Minibinder variants against a Rhodobacterales acetyltransferase

The target is an acetyltransferase (GNAT) family protein from Rhodobacterales, or possibly one domain of it: MSRLVIRDGEPLDAGATGAILGQSVRDHRWMPQLYSEAENIAHLGRLIDLGWVRVAVDGVIRGFLAREGAYVHALYVARGARGSGIGRRLIEDAMAQVDQLELHTFEANAGARRFYLRMGFIEAERSDGARNDEGLPDIRYVWQAGRDATRARGERTGASA

The starting design is a minibinder of 86 residues: MSEETKEKLIRYLRSIGAEPVEIVEGPSYFELLLGPVDEEVVEKIRRVGEKYFKDIAFFVVDNGGERYAFLAVALSEEPDLDLSKE

Computed backbone of the complex, before any changes:
Amino acid sequence: MSRLVIRDGEPLDAGATGAILGQSVRDHRWMPQLYSEAENIAHLGRLIDLGWVRVAVDGVIRGFLAREGAYVHALYVARGARGSGIGRRLIEDAMAQVDQLELHTFEANAGARRFYLRMGFIEAERSDGARNDEGLPDIRYVWQAGRDATRARGERTGASA
Amino acid sequence: MSEETKEKLIRYLRSIGAEPVEIVEGPSYFELLLGPVDEEVVEKIRRVGEKYFKDIAFFVVDNGGERYAFLAVALSEEPDLDLSKE
Repeated sequence: MSRLVIRDGEPLDAGATGAILGQSVRDHRWMPQLYSEAENIAHLGRLIDLGWVRVAVDGVIRGFLAREGAYVHALYVARGARGSGIGRRLIEDAMAQVDQLELHTFEANAGARRFYLRMGFIEAERSDGARNDEGLPDIRYVWQAGRDATRARGERTGASA
Repeated sequence: MSEETKEKLIRYLRSIGAEPVEIVEGPSYFELLLGPVDEEVVEKIRRVGEKYFKDIAFFVVDNGGERYAFLAVALSEEPDLDLSKE
């Protein structure tokens, strides 16, 4: 990890980031495969053009995070690089930019759910998935820089008086 | 995809004003960043890419009023490029 660099996505990163997305989808048997590899590349190209993408690079692109303000649209790590702290580095890079983050992850994605809880996100809402392309139940997770957790405890402690 | 086909595609793109400013051969795609280009050239790139390749990614980048086109075509394809009509 000493050589890992996080930088803004560039147009020529669309191939590698799209491939990471496609592989991540294929790695989850409960996930419908709705998009071709070319469609994933074009999708990442649009996100990069919007300025939403940060890539984690160690010789090659190992992962990426796409964010619109406080909303994380995507966080994916290459298959061979999972478990090496890249996801943490990417989410911490986002946390350094904003006071809050929110995202949705699929209920079936136990690994992602455990990861976000470890990173200090809390579950805010569940849905049946009628509004996502996959039609799968998802969960909204939220994170706020230390202030939200402290304020919530203070409010309850004060009320107990 | 043969080197001849890659060279033929690049020569055509240059001839219509779509200069490759970056070329990347990924694991599955031959990837080109082209430009700056105007809207007419963008549409010509799109049409030719879609006509000759089945597995293609295409998008436009607008950076400070300069328009670039990204074209990726699958390395597994070997189309018969008859670009004289294009």

The site on the target is mostly helical. Its helices supply Pro11, Leu12, Ala14 and Gly15, along with Glu37, Ala38, Ile41, Ala42, Gly45, Arg46 and Asp49, while Ser36 lies in a loop. All structures here are computed, so every effect on binding is a prediction rather than a measurement.

Each step makes one mutation in the best design so far and is compared with it. At first that is the starting design, which cannot be placed on the target with confidence.

1. Changing tyrosine 29 to valine, on the binder's second strand, is expected to give a weaker binder. A large aromatic side chain becomes a short, branched one. Neither version has a reliable position on the target, so contacts cannot explain the difference, and the tyrosine stays.

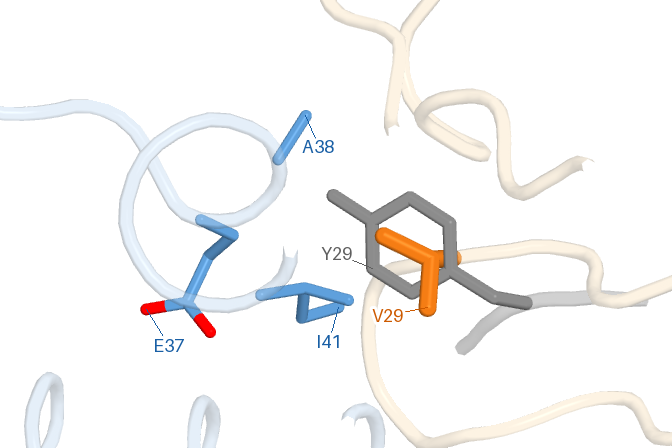
Tyrosine 29 to valine, with the old side chain in gray, the new one in orange, and target residues Glu37, Ala38 and Ile41 in blue. Dashes in these pictures mark polar contacts in a single prediction; the description keeps to bonds found in a majority of the models.

2. On the third strand, phenylalanine 59 to histidine is computed to be unfavorable. Histidine keeps a flat ring but is smaller and more polar. The binder's placement is uncertain before and after, which leaves the cause open, and the starting design remains the best so far.

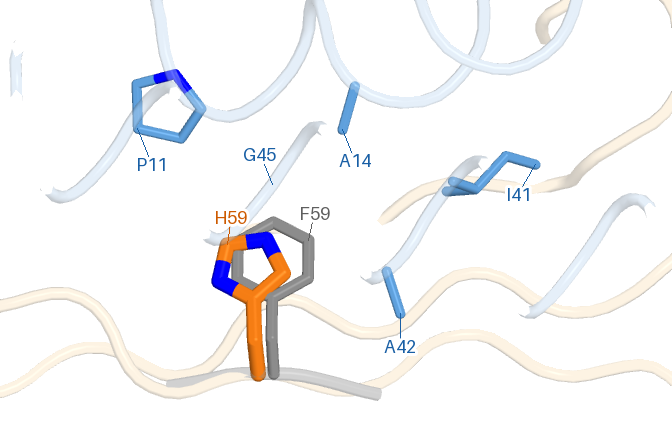
Phenylalanine 59 to histidine, shown with target residues Pro11, Ala14, Ile41, Ala42 and Gly45.

3. Mutating glutamate 31 to lysine, on the second strand, brings a predicted loss. The charge flips from negative to positive, but without a dependable model of either complex, the loss cannot be tied to any target residue. The glutamate is kept.

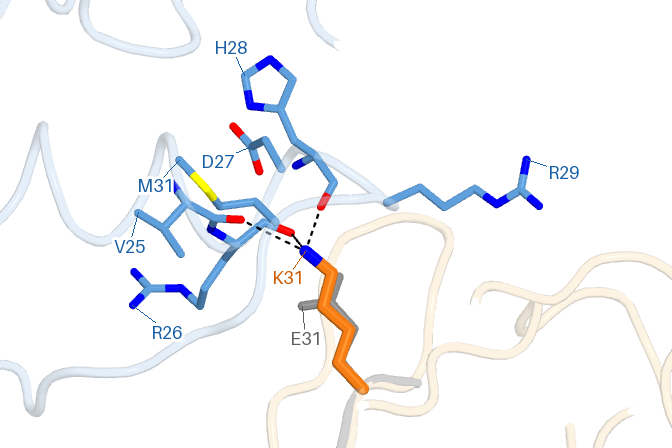
Glutamate 31 to lysine, with the old binder laid onto the new pose and target residues Val25, Arg26, Asp27, His28, Arg29 and Met31 drawn.

4. Changing tyrosine 29 to methionine leaves predicted affinity about the same. A flexible, nonpolar chain replaces the ring, and the binder still has no well-defined place on the target. The starting design continues as the reference.

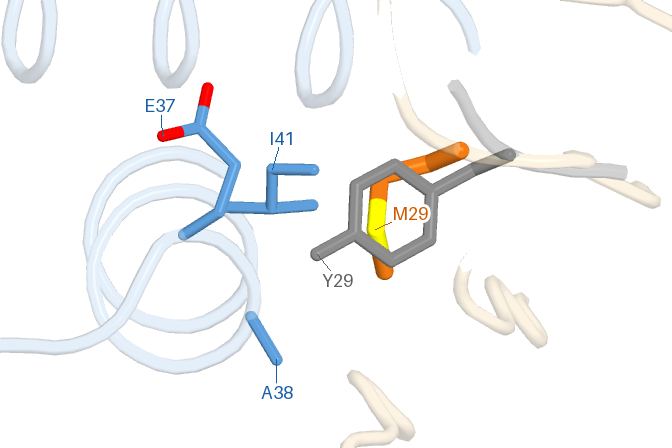
Tyrosine 29 to methionine, shown with the target's Glu37, Ala38 and Ile41.

5. The mutation of tyrosine 29 to phenylalanine is expected to enhance affinity. The binder now takes up a confident position, with its Phe29 lying against the target's Glu37, Ala38 and Ile41. The only chemical difference is the missing hydroxyl, which suggests that this patch of helix suits a ring with a nonpolar tip. This variant becomes the best design so far.

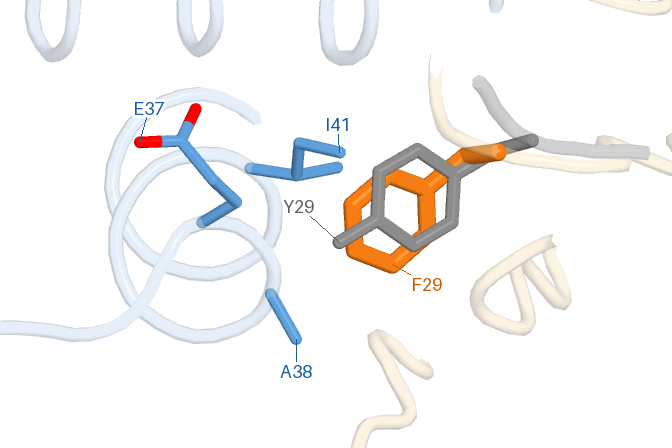
Tyrosine 29 to phenylalanine, with Glu37, Ala38 and Ile41 of the target.

6. With the binder's Phe29 in place, phenylalanine 59 to histidine produces a large predicted loss. The phenylalanine rests on the target's Pro11, Ala14 and Gly45, whereas the histidine variant cannot be placed reliably. Those small target residues offer no side-chain hydrogen bonds, so a polar ring probably gets little in return for shedding its water. The binder keeps Phe59.

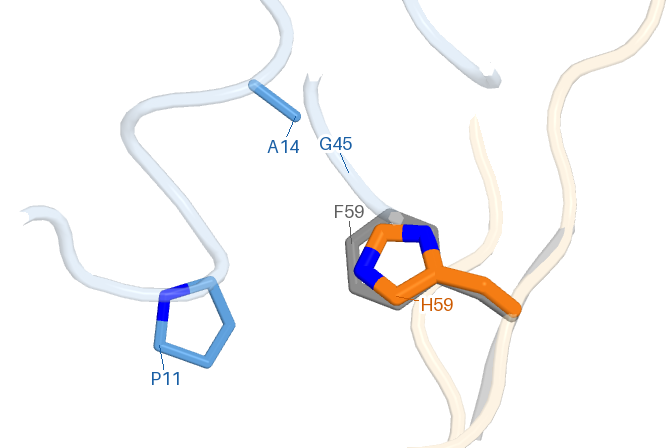
Phenylalanine 59 to histidine, alongside target residues Pro11, Ala14 and Gly45.

7. On the first strand, valine 24 to lysine is expected to make a much stronger binder. Valine only grazes the target's Leu12, while lysine lies against that residue and donates a hydrogen bond to its backbone. Elsewhere, the binder's Leu33 gains contact with target Pro11. Lysine seems to suit this spot because its hydrocarbon stem can cover the leucine while its amino group reaches the main chain. Lys24 is carried forward with Phe29.

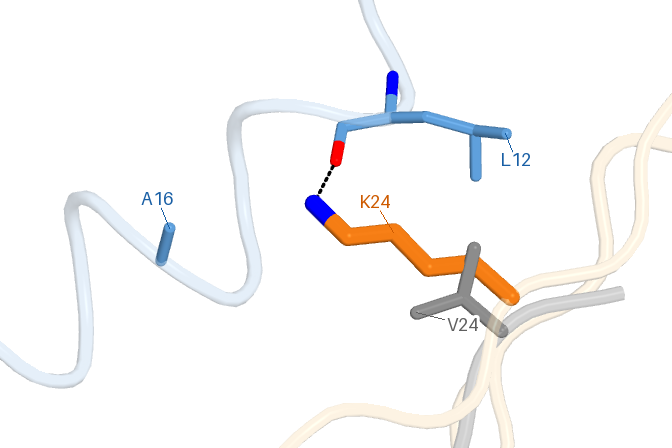
Valine 24 to lysine, shown with the target's Leu12 and Ala16.

8. Changing phenylalanine 70 to tryptophan, on the fourth strand, is computed to be strongly unfavorable. The phenylalanine touches the target's Leu12 and Ile41, bridging the two helical stretches of the site. With tryptophan the arrangement of the complex becomes uncertain, perhaps because the fused rings are too broad for that space. The mutation is dropped.

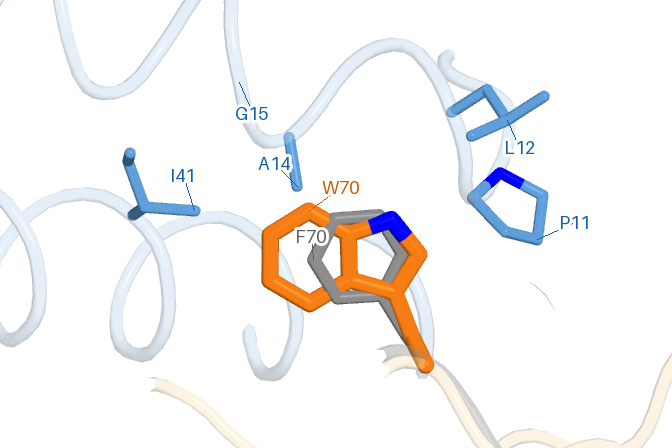
Phenylalanine 70 to tryptophan, with target residues Pro11, Leu12, Ala14, Gly15 and Ile41.

9. On the third strand, alanine 57 to threonine is expected to reduce affinity sharply. Alanine's methyl group nestles among the target's Ala38, Ile41 and Ala42, and the threonine variant has no trustworthy fit. Threonine generally does well in strands, so the likelier problem is its extra bulk and hydroxyl where the two proteins come close. The alanine stays.

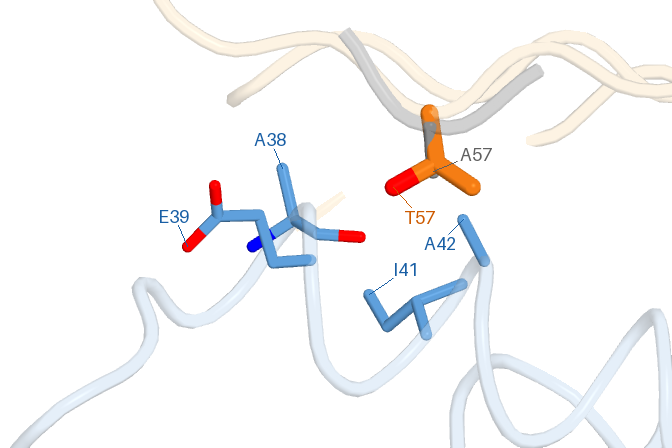
Alanine 57 to threonine, with the variant laid onto the earlier design's pose beside target residues Ala38, Glu39, Ile41 and Ala42.

10. Mutating phenylalanine 29 to leucine gives a large predicted loss. The ring covers the target's Glu37, Ala38 and Ile41, and with leucine the binder's position is again in doubt. Together with the valine and methionine results, this suggests that being nonpolar is not enough here and that a broad, flat face matters. The phenylalanine is retained.

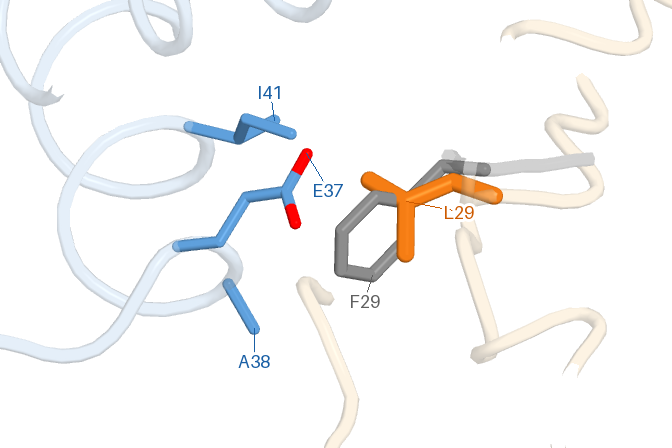
Phenylalanine 29 to leucine, shown with target residues Glu37, Ala38 and Ile41.

11. Reverting phenylalanine 29 to tyrosine is expected to make a much weaker binder. This time the complex is defined well enough to compare contacts. Tyrosine still meets the target's Ile41 but loses its Glu37 and Ala38, and the binder's Ala57 loses touch with target Ala42. The hydroxyl may keep this part of the sheet from settling against the helix, so the best design so far is unchanged.

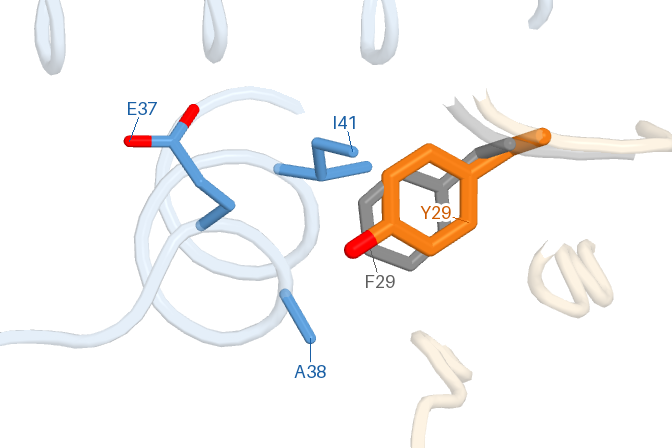
Phenylalanine 29 to tyrosine, alongside the target's Glu37, Ala38 and Ile41.

12. The change of lysine 24 to arginine is computed to be highly unfavorable. Arginine preserves both the packing against target Leu12 and the hydrogen bond to its backbone, and it adds a salt bridge with target Asp13. The contacts do not explain this result, a reminder that an added interaction need not improve a design. The lysine stays.

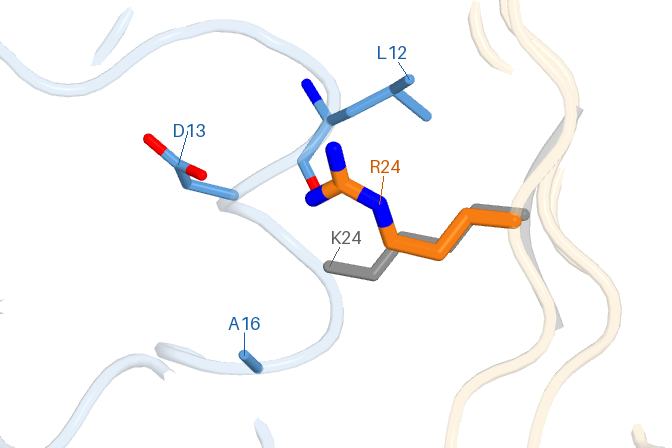
Lysine 24 to arginine, with Leu12, Asp13 and Ala16 of the target.

13. Changing phenylalanine 59 to serine is expected to reduce affinity greatly. In the best design so far, the ring sits on the target's Ala14 and Gly45, while serine makes no lasting contact. The binder's Phe70 picks up target Ala14, but that does not make up the difference. As with histidine, a smaller and more polar residue seems a poor cover for this surface, and the mutation is set aside.

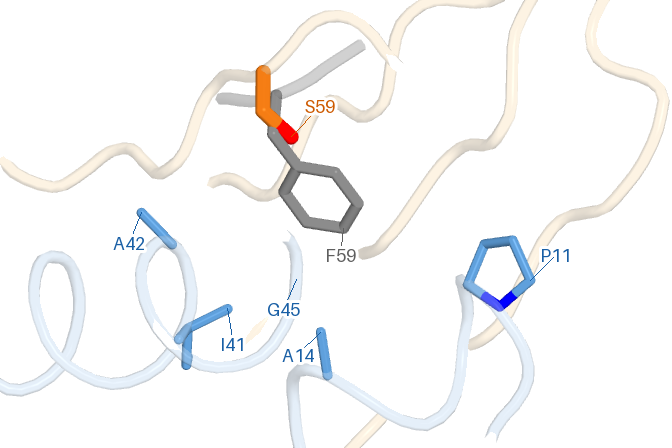
Phenylalanine 59 to serine, shown with target residues Pro11, Ala14, Ile41, Ala42 and Gly45.

14. Mutating glutamate 31 to asparagine leads to a large predicted loss. Glutamate only brushes the target's Leu12 and Gly15, yet with the shorter, neutral asparagine the binder has no clear placement. Such light contact does not account for the size of the effect. Since lysine also fares worse in step 3, the negative charge may matter, and the glutamate remains.

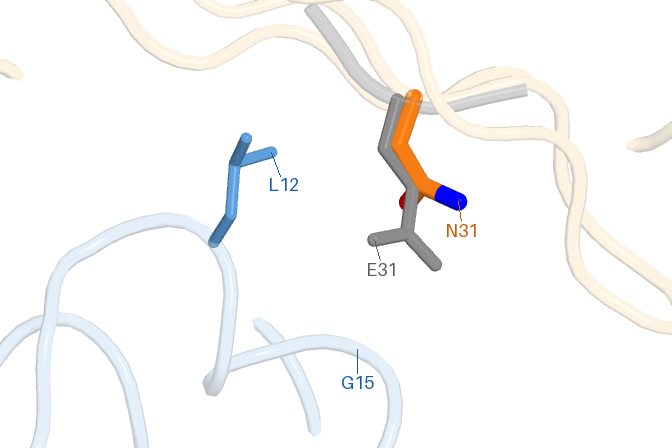
Glutamate 31 to asparagine, alongside target residues Leu12 and Gly15.

15. On the first strand, glutamate 22 to isoleucine is computed to be very unfavorable. Glutamate leans on the target's Leu12, and the isoleucine variant cannot be positioned with any certainty. A nonpolar side chain might seem a natural partner for leucine, so the contacts offer no clear reason. The binder keeps Glu22.

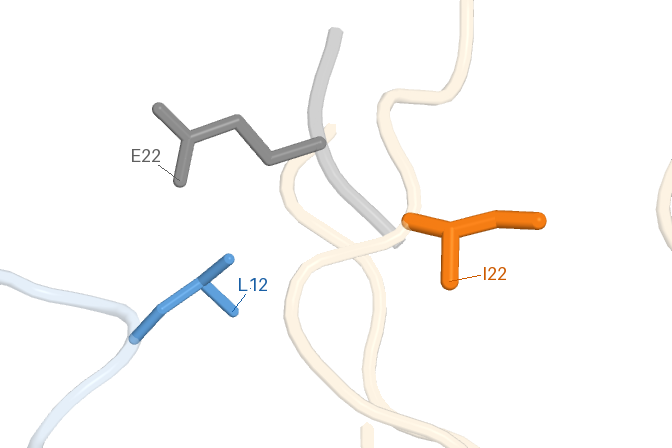
Glutamate 22 to isoleucine, with the variant laid onto the earlier design's pose and the target's Leu12 drawn.

16. In a binder loop, aspartate 55 to tyrosine is expected to yield a far weaker binder. Aspartate forms a hydrogen bond with the target's Ser36 and rests against its Ala38, while tyrosine leaves the complex poorly defined. A bulky ring probably cannot reproduce that short-range polar contact. The aspartate is kept.

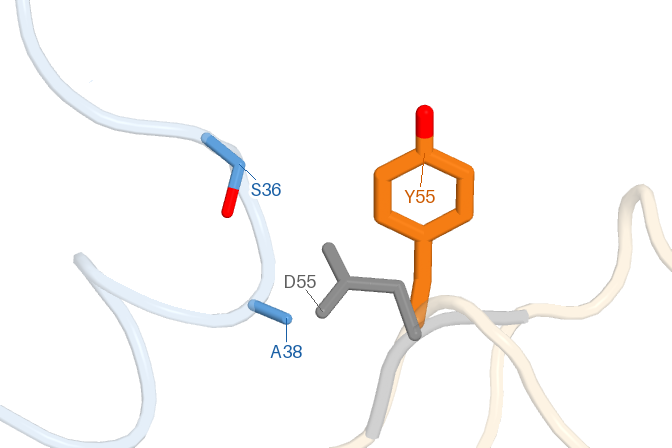
Aspartate 55 to tyrosine, shown with the target's Ser36 and Ala38.

17. Changing phenylalanine 70 to tyrosine brings a predicted gain. The ring holds on to the target's Leu12 and Ile41 and now also reaches its Pro11 and Ala14. In addition, the binder's Glu31 gains a hydrogen bond to the backbone of target Gly15. A small extension at the ring's tip may fill this space in a way that the wider tryptophan cannot. Tyr70 is carried forward.

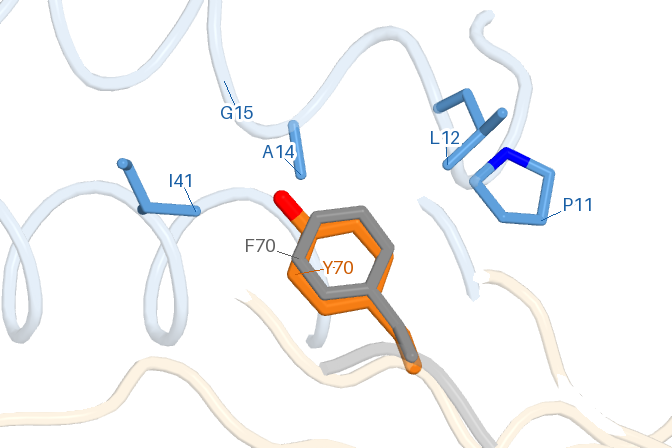
Phenylalanine 70 to tyrosine, with target residues Pro11, Leu12, Ala14, Gly15 and Ile41.

The best design overall combines valine 24 to lysine, tyrosine 29 to phenylalanine and phenylalanine 70 to tyrosine. It is expected to be a much stronger binder than the starting design, and its interface is modeled with confidence.

Its sequence is: MSEETKEKLIRYLRSIGAEPVEIKEGPSFFELLLGPVDEEVVEKIRRVGEKYFKDIAFFVVDNGGERYAYLAVALSEEPDLDLSKE

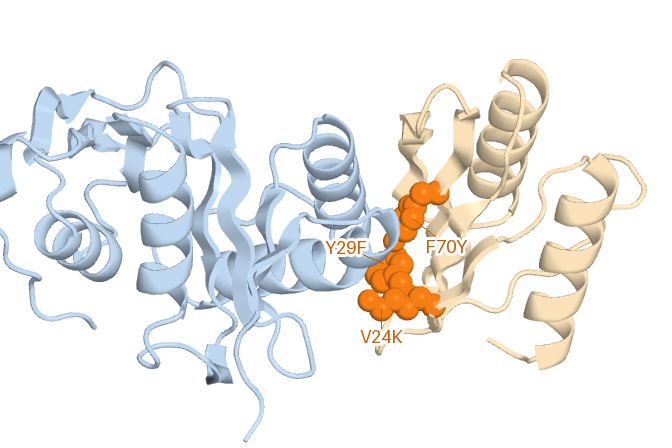
The whole final complex, with the target in pale blue, the binder in pale orange and the side chains that differ from the start as orange spheres.

Against this target, the predictions favor a sheet that lays closely fitted, mostly nonpolar side chains across the helices. Binder position 29 does best with phenylalanine, which covers target Glu37, Ala38 and Ile41, and position 59 with phenylalanine over target Pro11, Ala14 and Gly45. Position 70 prefers tyrosine, spanning target Pro11, Leu12, Ala14 and Ile41, while position 57 favors the small alanine over threonine. The binder's Leu33 and Val61 add packing at target Pro11, though neither is varied here.

Around that core, the predictions favor polar side chains of particular reach. The binder's Lys24 and Glu31 form hydrogen bonds to the target backbone at Leu12 and Gly15 respectively, its Asp55 bonds to target Ser36, and its Glu22 lies against target Leu12. A backbone hydrogen bond also links binder Asp62, another untested position, to target Asp49.

The changes to avoid, by these predictions, are smaller polar residues at binder position 59, a hydroxyl or the loss of the ring at 29, threonine at 57, tryptophan at 70 and arginine at 24. Every replacement tried for the acidic residues at 22, 31 and 55 is also computed to be unfavorable. Similar side chains are not interchangeable on this surface: the same ring hydroxyl is a predicted loss at position 29 and a predicted gain at position 70.